The target is an N-acetyltransferase domain-containing protein from Dictyobacter.

Target sequence: MPDLIFSPLDAEEYSRYQDWFHDPELSRRINYPDTVWFNYITTSPHVYTWMIYADVGPLGVIQFEKDHGRACFSIAVNPRLRGQGYGKLMMRAFLNRPEVQEVACLHAGVEYDNQPSMRCLQAVGFTMLNPVPDEHGFIEFIYTANAAPPGASQTEAYTA

Starting minibinder: SEIEEIFEEVEEILEELQEELEEFLEEIEEVEDEKIKKKLEKLFKQLVYALANLYFEFYEIKDEYEGVDYDPDMPLSKFMRWMMKKLRR

The predicted pose of the binder on its target:
Amino acid sequence: MPDLIFSPLDAEEYSRYQDWFHDPELSRRINYPDTVWFNYITTSPHVYTWMIYADVGPLGVIQFEKDHGRACFSIAVNPRLRGQGYGKLMMRAFLNRPEVQEVACLHAGVEYDNQPSMRCLQAVGFTMLNPVPDEHGFIEFIYTANAAPPGASQTEAYTA
Amino acid sequence: SEIEEIFEEVEEILEELQEELEEFLEEIEEVEDEKIKKKLEKLFKQLVYALANLYFEFYEIKDEYEGVDYDPDMPLSKFMRWMMKKLRR
């Protein structure tokens, strides 16, 4: 199991995250994290935002927004670490978090020209809901989390 | 039922607010005074995030009353994609 640390994004991580936005690809995909955004993510009880660390340093940021049974999220990979499989690594760890396990459905919108993100989501178990982009150019992906309730003990159940 | 009709009215209100914010953004883009334009853009972002909080709070109420419905055309997901598009500069 990779030793990833999910750190709630605070003022130090905020400044570090802002520095990533000199990268043109990140800037065209993700909203700039200005002070209005920082107030939103730190004061909204439905929002969980983490900077994720490994031995090599900060891997990325995930912003996760949930209601009772559904959630949406965005993921930003550190531009210096792009193309090295860290997106998939973060996604696998994210899907195992207790906060994520609580929801039945995860939704993610990916712009139609962002093939690396689509491949990353599909590799970790997301499915494309509709191959036609919406009016904003997004293709929606969905992950149906294990809906087994707490206390279900079906892990030993075996049928061939 | 009366509660379901109230939920439909709230959904209409949220959608109308979203449409008004789109019109506001278009008006901001025509502003020539750059200092005022930047202040209005900040206000626009604040209003969009306030609307996001309202969307999530409303659907928490609706899900509590009706139970979670796994509609693949989920309104929160559509709103979030709209928000991401409108806040990107």

Every effect reported here was judged from a predicted interface, so structures and outcomes alike are computed, not measured.

## Variant 1: D63K

Compared with the starting design, the predicted binding outcome for D63K was a loss. On the binder's second helix, D63 had formed a salt bridge with target R70 while sitting near the like-charged target D67. Lysine might have paired with that aspartate, but it found no steady partner, and the binder shifted. The edit was dropped.

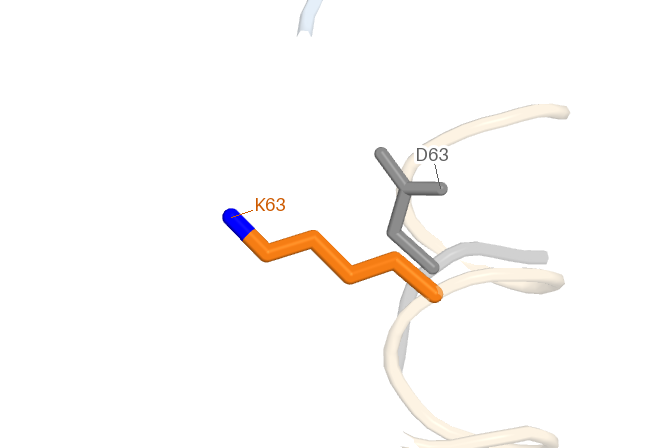
D63K with the old binder overlaid on the new pose, the old side chain gray and the new one orange; target residues, blue in other close-ups, are too distant to appear. Each close-up shows one of several predicted models, with close polar atoms joined by dashes; the description keeps to bonds found in a majority of the models.

## Variant 2: K85R+L87F+R88Q

The binder with K85R+L87F+R88Q was expected to bind about as avidly as the starting design. On helix 3, K85 and R88 both gave up salt bridges to target E111. The new R85 paired with target D134 and E140, Q88 hydrogen-bonded to target Q63 and S74, and F87 stayed against target N31, adding a backbone hydrogen bond. The trades apparently balanced in the shifted pose, and none was kept.

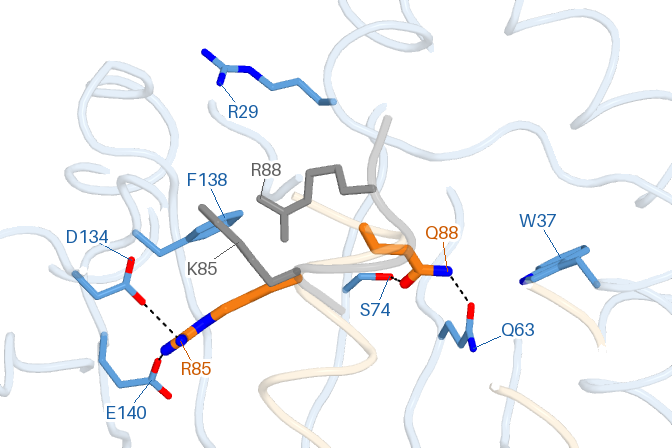
R88Q and K85R, overlaid on the new pose, with target Q63, S74, D134 and E140.

## Variant 3: F56L

Introduced into helix 2, F56L was a neutral change for predicted binding. Phenylalanine had rested against target H46, E65, K66 and D67, and the smaller leucine reached only H46 and D67. As the pose shifted, binder W82 met target D134 and F138, perhaps compensating. F56 stayed.

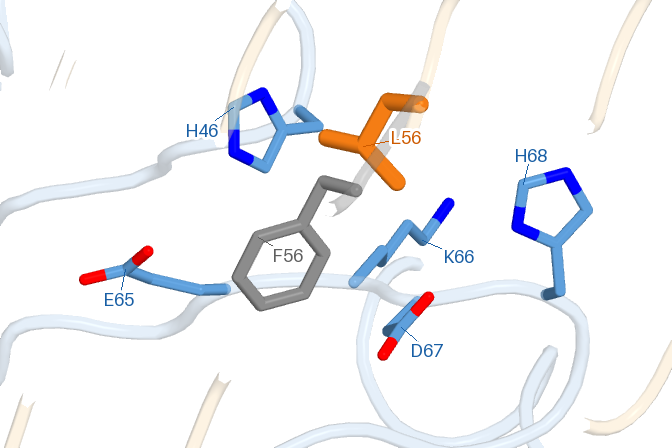
F56L beside target H46, E65, K66, D67 and H68.

## Variant 4: Y59E+D63L+Y70N

Y59E+D63L+Y70N made for a looser binder in the prediction. On helix 2, E59 took over the salt bridge to target R70, along with the uncomfortable proximity to target D67, while L63 leaned on target H68. In the following loop, N70 lost the tyrosine's contact with target A104. No single edit could be blamed, and all were discarded.

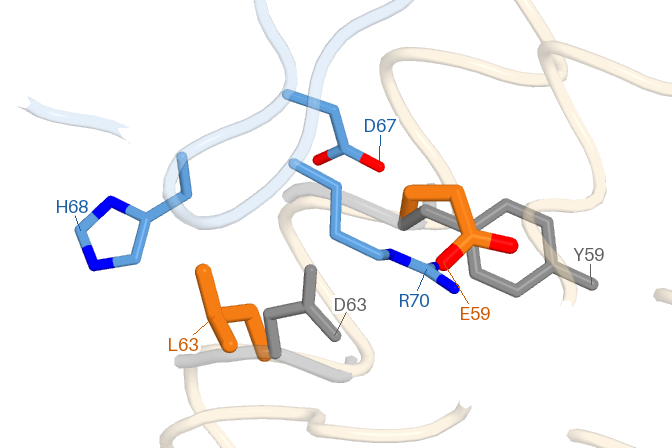
D63L and Y59E with target D67, H68 and R70.

## Variant 5: E60M

E60M was predicted to leave the binder holding the target less tightly. Although close to the negative target D67, this helix 2 glutamate had lain against target H68 and hydrogen-bonded to its backbone. Methionine only grazed H68, and the pose moved. Losing the polar contact may have outweighed any relief from repulsion, so E60 remained.

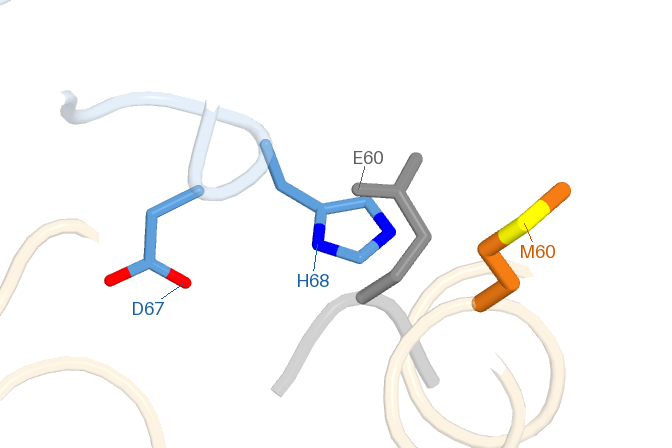
E60M next to target D67 and H68.

## Variant 6: S1N

Against the starting design, the computed outcome for S1N was a wash. Neither serine nor asparagine made lasting contact with the target from the binder's N-terminus, which probably explains the indifference. The edit was not kept.

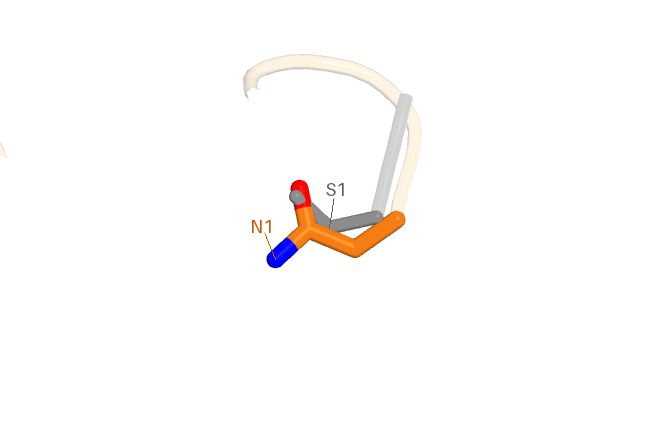
S1N, with no target residue near enough to draw.

## Variant 7: S77M

The binder with S77M was expected to bind more avidly than the starting design. The short serine on helix 3 had hardly reached target H107, whereas methionine settled against both H107 and target R70. Its long, flexible, nonpolar side chain plausibly filled space that serine left open. Binder M84 also met target F138, and this variant became the best design so far.

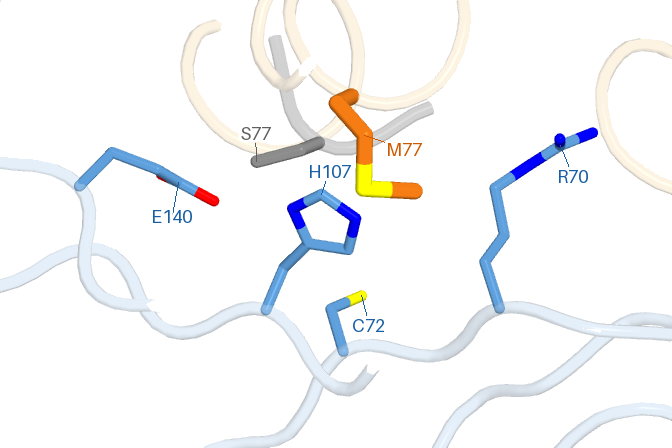
S77M among target R70, C72, H107 and E140.

## Variant 8: D73P

Added to the S77M design, D73P was neutral for modelled binding. Neither residue at this loop position engaged the target steadily. The pose shifted, bringing binder P72 against target R70 while binder F56 traded target E65 and K66 for H68. With no net benefit, the edit was left out.

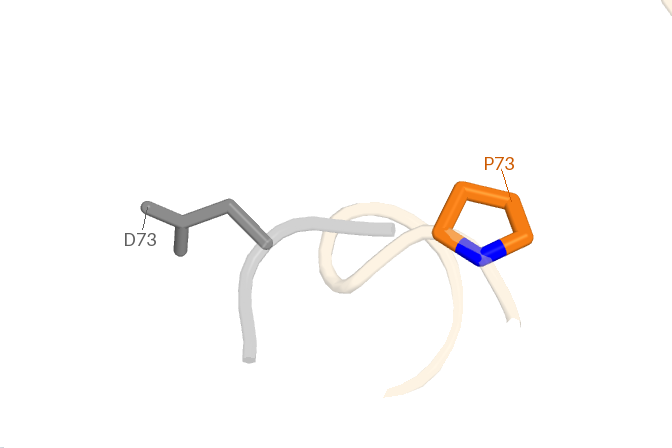
D73P, overlaid on the new pose, with no target residue in drawing range.

## Variant 9: K42V

K42V was predicted to make the binder neither tighter nor looser than the best design so far. The helix 2 lysine had lain against target V36, which the shorter valine only brushed. That contact seemed dispensable, but the best design so far went unchanged.

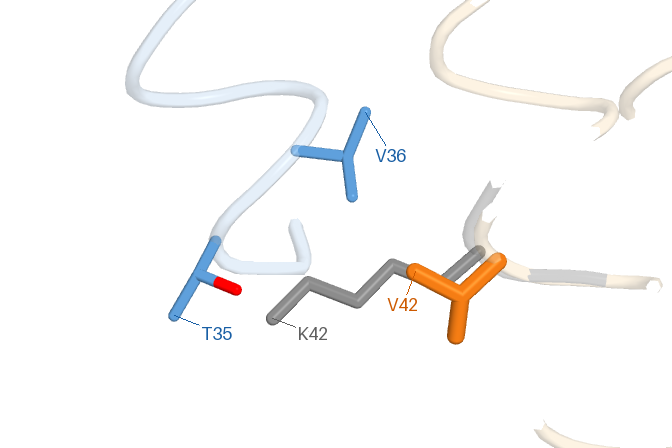
K42V near target T35 and V36.

## Variant 10: E34P+K42V+Y70E

In the prediction, E34P+K42V+Y70E left the binder gripping less tightly. Binder position 34, on helix 2, had no steady target contact before or after, and V42 again skimmed target V36. In the loop, glutamate gave up the tyrosine's packing against target A104, C105 and T155. That loss could have mattered, as could placing proline in a helix. The pose shifted, and the set was dropped.

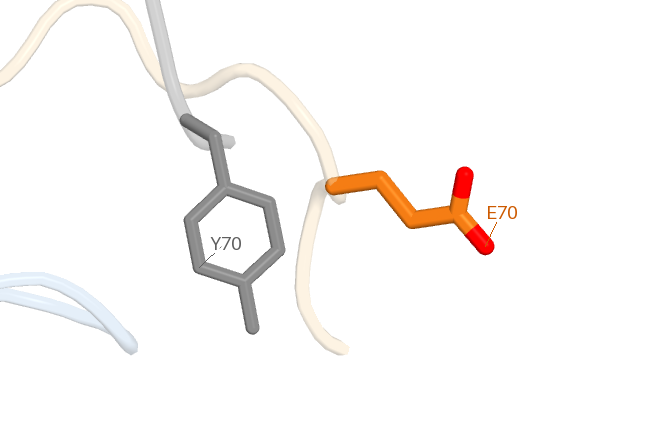
Y70E, overlaid on the new pose, with no target residue close enough to show.

## Variant 11: Y49K

Next to the best design so far, the predicted outcome for Y49K was a large loss. From helix 2, Y49 had nestled against target V36, W37 and Y40 and hydrogen-bonded to target N31. The variant docked differently, with K49 beside target P131 and V132. A charged side chain was probably a poor substitute for a ring on that hydrophobic patch, and tyrosine stayed.

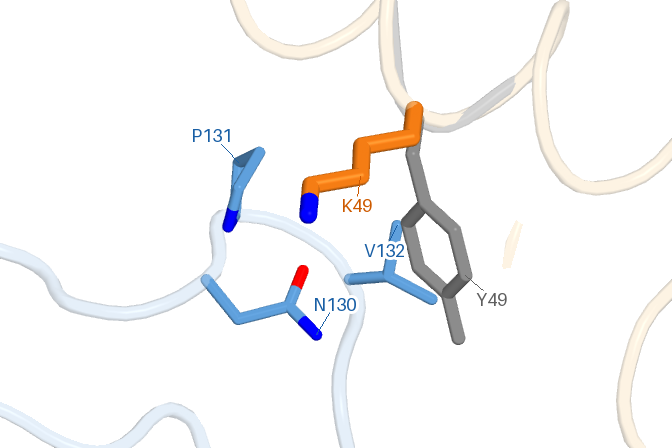
Y49K, overlaid on the new pose, with target N130, P131 and V132.

## Variant 12: Y49L+W82E+R89L

The binder with Y49L+W82E+R89L was expected to bind far less avidly. The edits removed the Y49 ring from its hydrophobic patch, the helix 3 tryptophan from target H136, and the terminal arginine from target Y32. No reliable pose emerged, so the new contacts were unknown. Losing Y49 was a reasonable suspect after Y49K, though not isolated here. Nothing was carried forward.

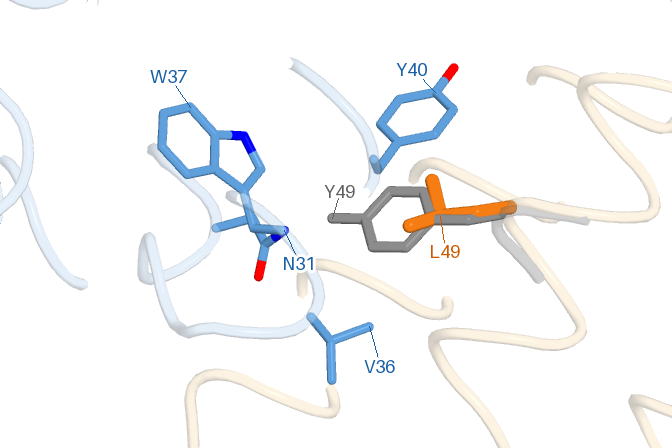
Y49L, laid onto the earlier design's pose, with target N31, V36, W37 and Y40.

## Variant 13: K42V+Y70E+M74P

Introduced together, K42V+Y70E+M74P improved predicted binding. V42 only brushed target V36, E70 lost the tyrosine's packing, and P74 lay against target R70 as methionine had. Elsewhere, binder E60 gained a hydrogen bond to the backbone of target H68, and the backbone of binder D71 gained one to target R70.

K42V+Y70E had fared worse alongside E34P, which hints that P74 helped, perhaps by stiffening the loop before helix 3. M74P was never tried alone, however. This variant became the best design so far.

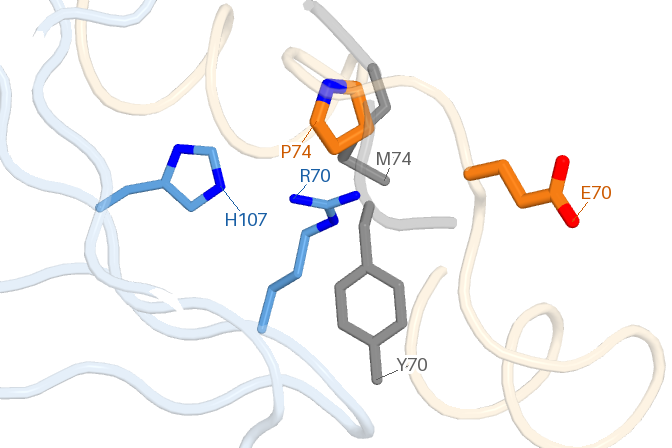
Y70E and M74P, overlaid on the new pose, with target R70 and H107.

## Variant 14: Q46Y+A52I+D73E

Q46Y+A52I+D73E gave a far looser predicted binder than the best design so far. On helix 2, Y46 kept contact with target V36, but I52 largely lost alanine's fit against target Y40. In the loop, E73 let go of target L129 and remained near the like-charged target E140. Binder M77 also slipped off target R70 and A71. Several packing losses may have added up, and the edits were discarded.

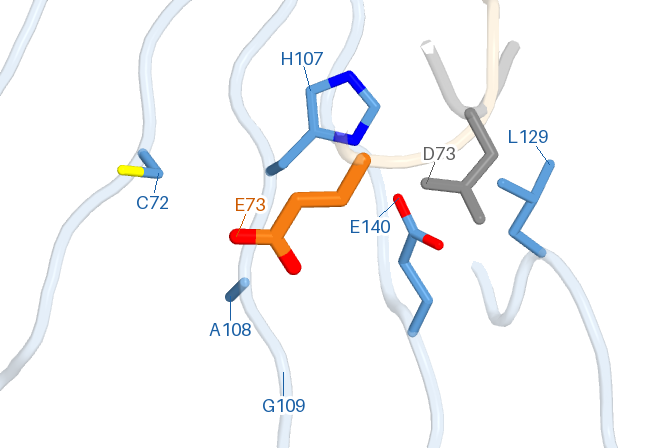
D73E with target C72, H107, L129 and E140.

## Variant 15: M80Y

M80Y was computed to leave the binder holding on about as tightly as before. The tyrosine on helix 3 preserved methionine's contact with target C72 and added packing and a hydrogen bond to target E65. The contacts did not explain why this brought no gain. M80 was retained.

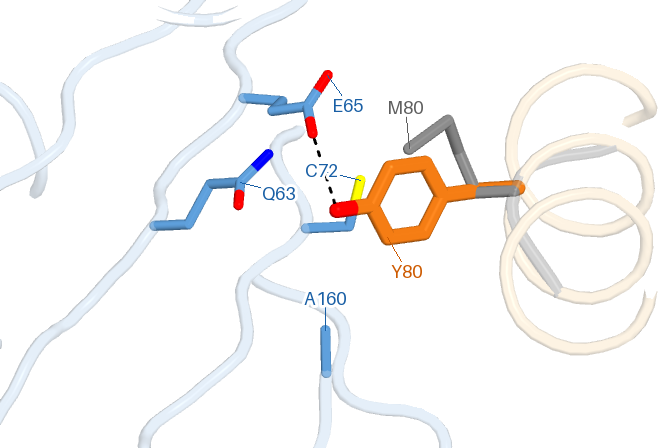
M80Y beside target Q63, E65 and C72.

## Variant 16: F56Y+P72N+L87Y

The modelled outcome for F56Y+P72N+L87Y was a large loss against the best design so far. Y56 kept target H46 but exchanged target E65, K66 and D67 for H68. In the loop, N72 traded proline's packing against target L129 for a backbone hydrogen bond to target R70. Y87, like leucine, scarcely touched target N31. The added hydroxyl at 56 or a floppier loop could have been responsible, and the set was dropped.

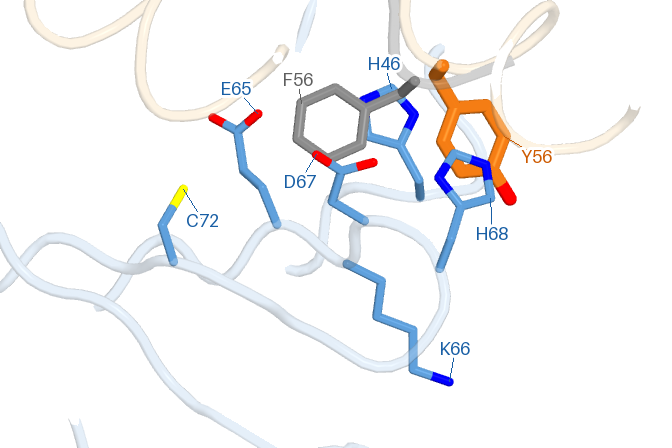
F56Y among target H46, E65, K66, D67 and H68.

## Variant 17: F56Y+K85Q+R88Y

The binder with F56Y+K85Q+R88Y was expected to bind far less avidly than the best design so far. The pose shifted, and Y56 again left target E65, K66 and D67. Q85 moved from target H136 to D134 and F138. Y88 reached target I30, W37, Q63 and S74, but lost arginine's salt bridge to target E111 and its hydrogen bonds to target R29 and N31. Two large losses now shared F56Y, making it a suspect without proving the case. These edits were not kept.

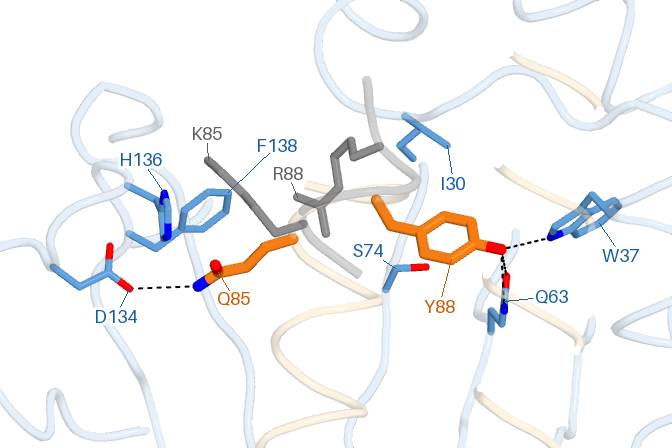
R88Y and K85Q, overlaid on the new pose, with target I30, W37, Q63, S74, D134 and F138.

## The overall best design

The best design carried K42V+Y70E+M74P+S77M. It was predicted to bind far better than the start, with a confidently modelled interface.

Final sequence: SEIEEIFEEVEEILEELQEELEEFLEEIEEVEDEKIKKKLEVLFKQLVYALANLYFEFYEIKDEYEGVDEDPDPPLMKFMRWMMKKLRR

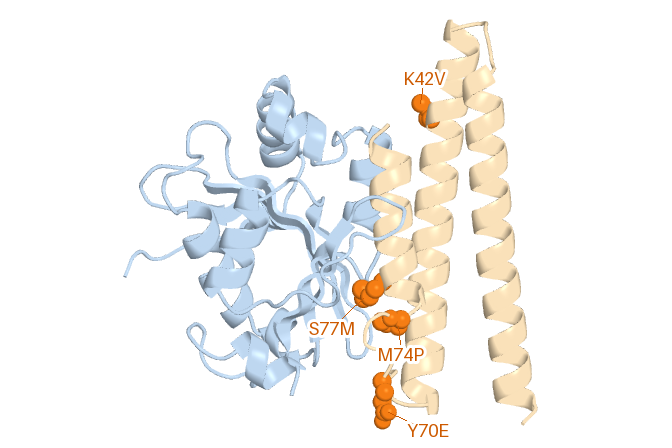
The final complex, with the target pale blue, the binder pale orange and side chains that differ from the start as orange spheres.

## What this target wants from a binder

The predictions favor an interface carried by helices 2 and 3 and the loop between them. On helix 2, they favor tyrosine at 49 against target V36, W37 and Y40, glutamate at 60 to hydrogen-bond with the backbone of target H68, and aspartate over lysine at 63. Position 56 suits a nonpolar side chain against target H46 and D67, either phenylalanine or leucine.

On helix 3, the only gain traced to a single edit came from methionine at 77, reaching target R70 and H107. Position 80 accepts methionine or tyrosine against target C72. Binder R81, never varied, pairs with target D134 and E140, and binder R88 pairs with target E111, though one combination replaced R88 without predicted cost. In the loop, proline at 74 is favored as part of a group of edits.

The predictions argue against lysine at 49 or 63 and methionine at 60. With less certainty, because these edits came in combinations, they also discourage leucine at 49, tyrosine at 56, extra bulk at 52, and changes that pull binder positions 72 and 73 away from target L129.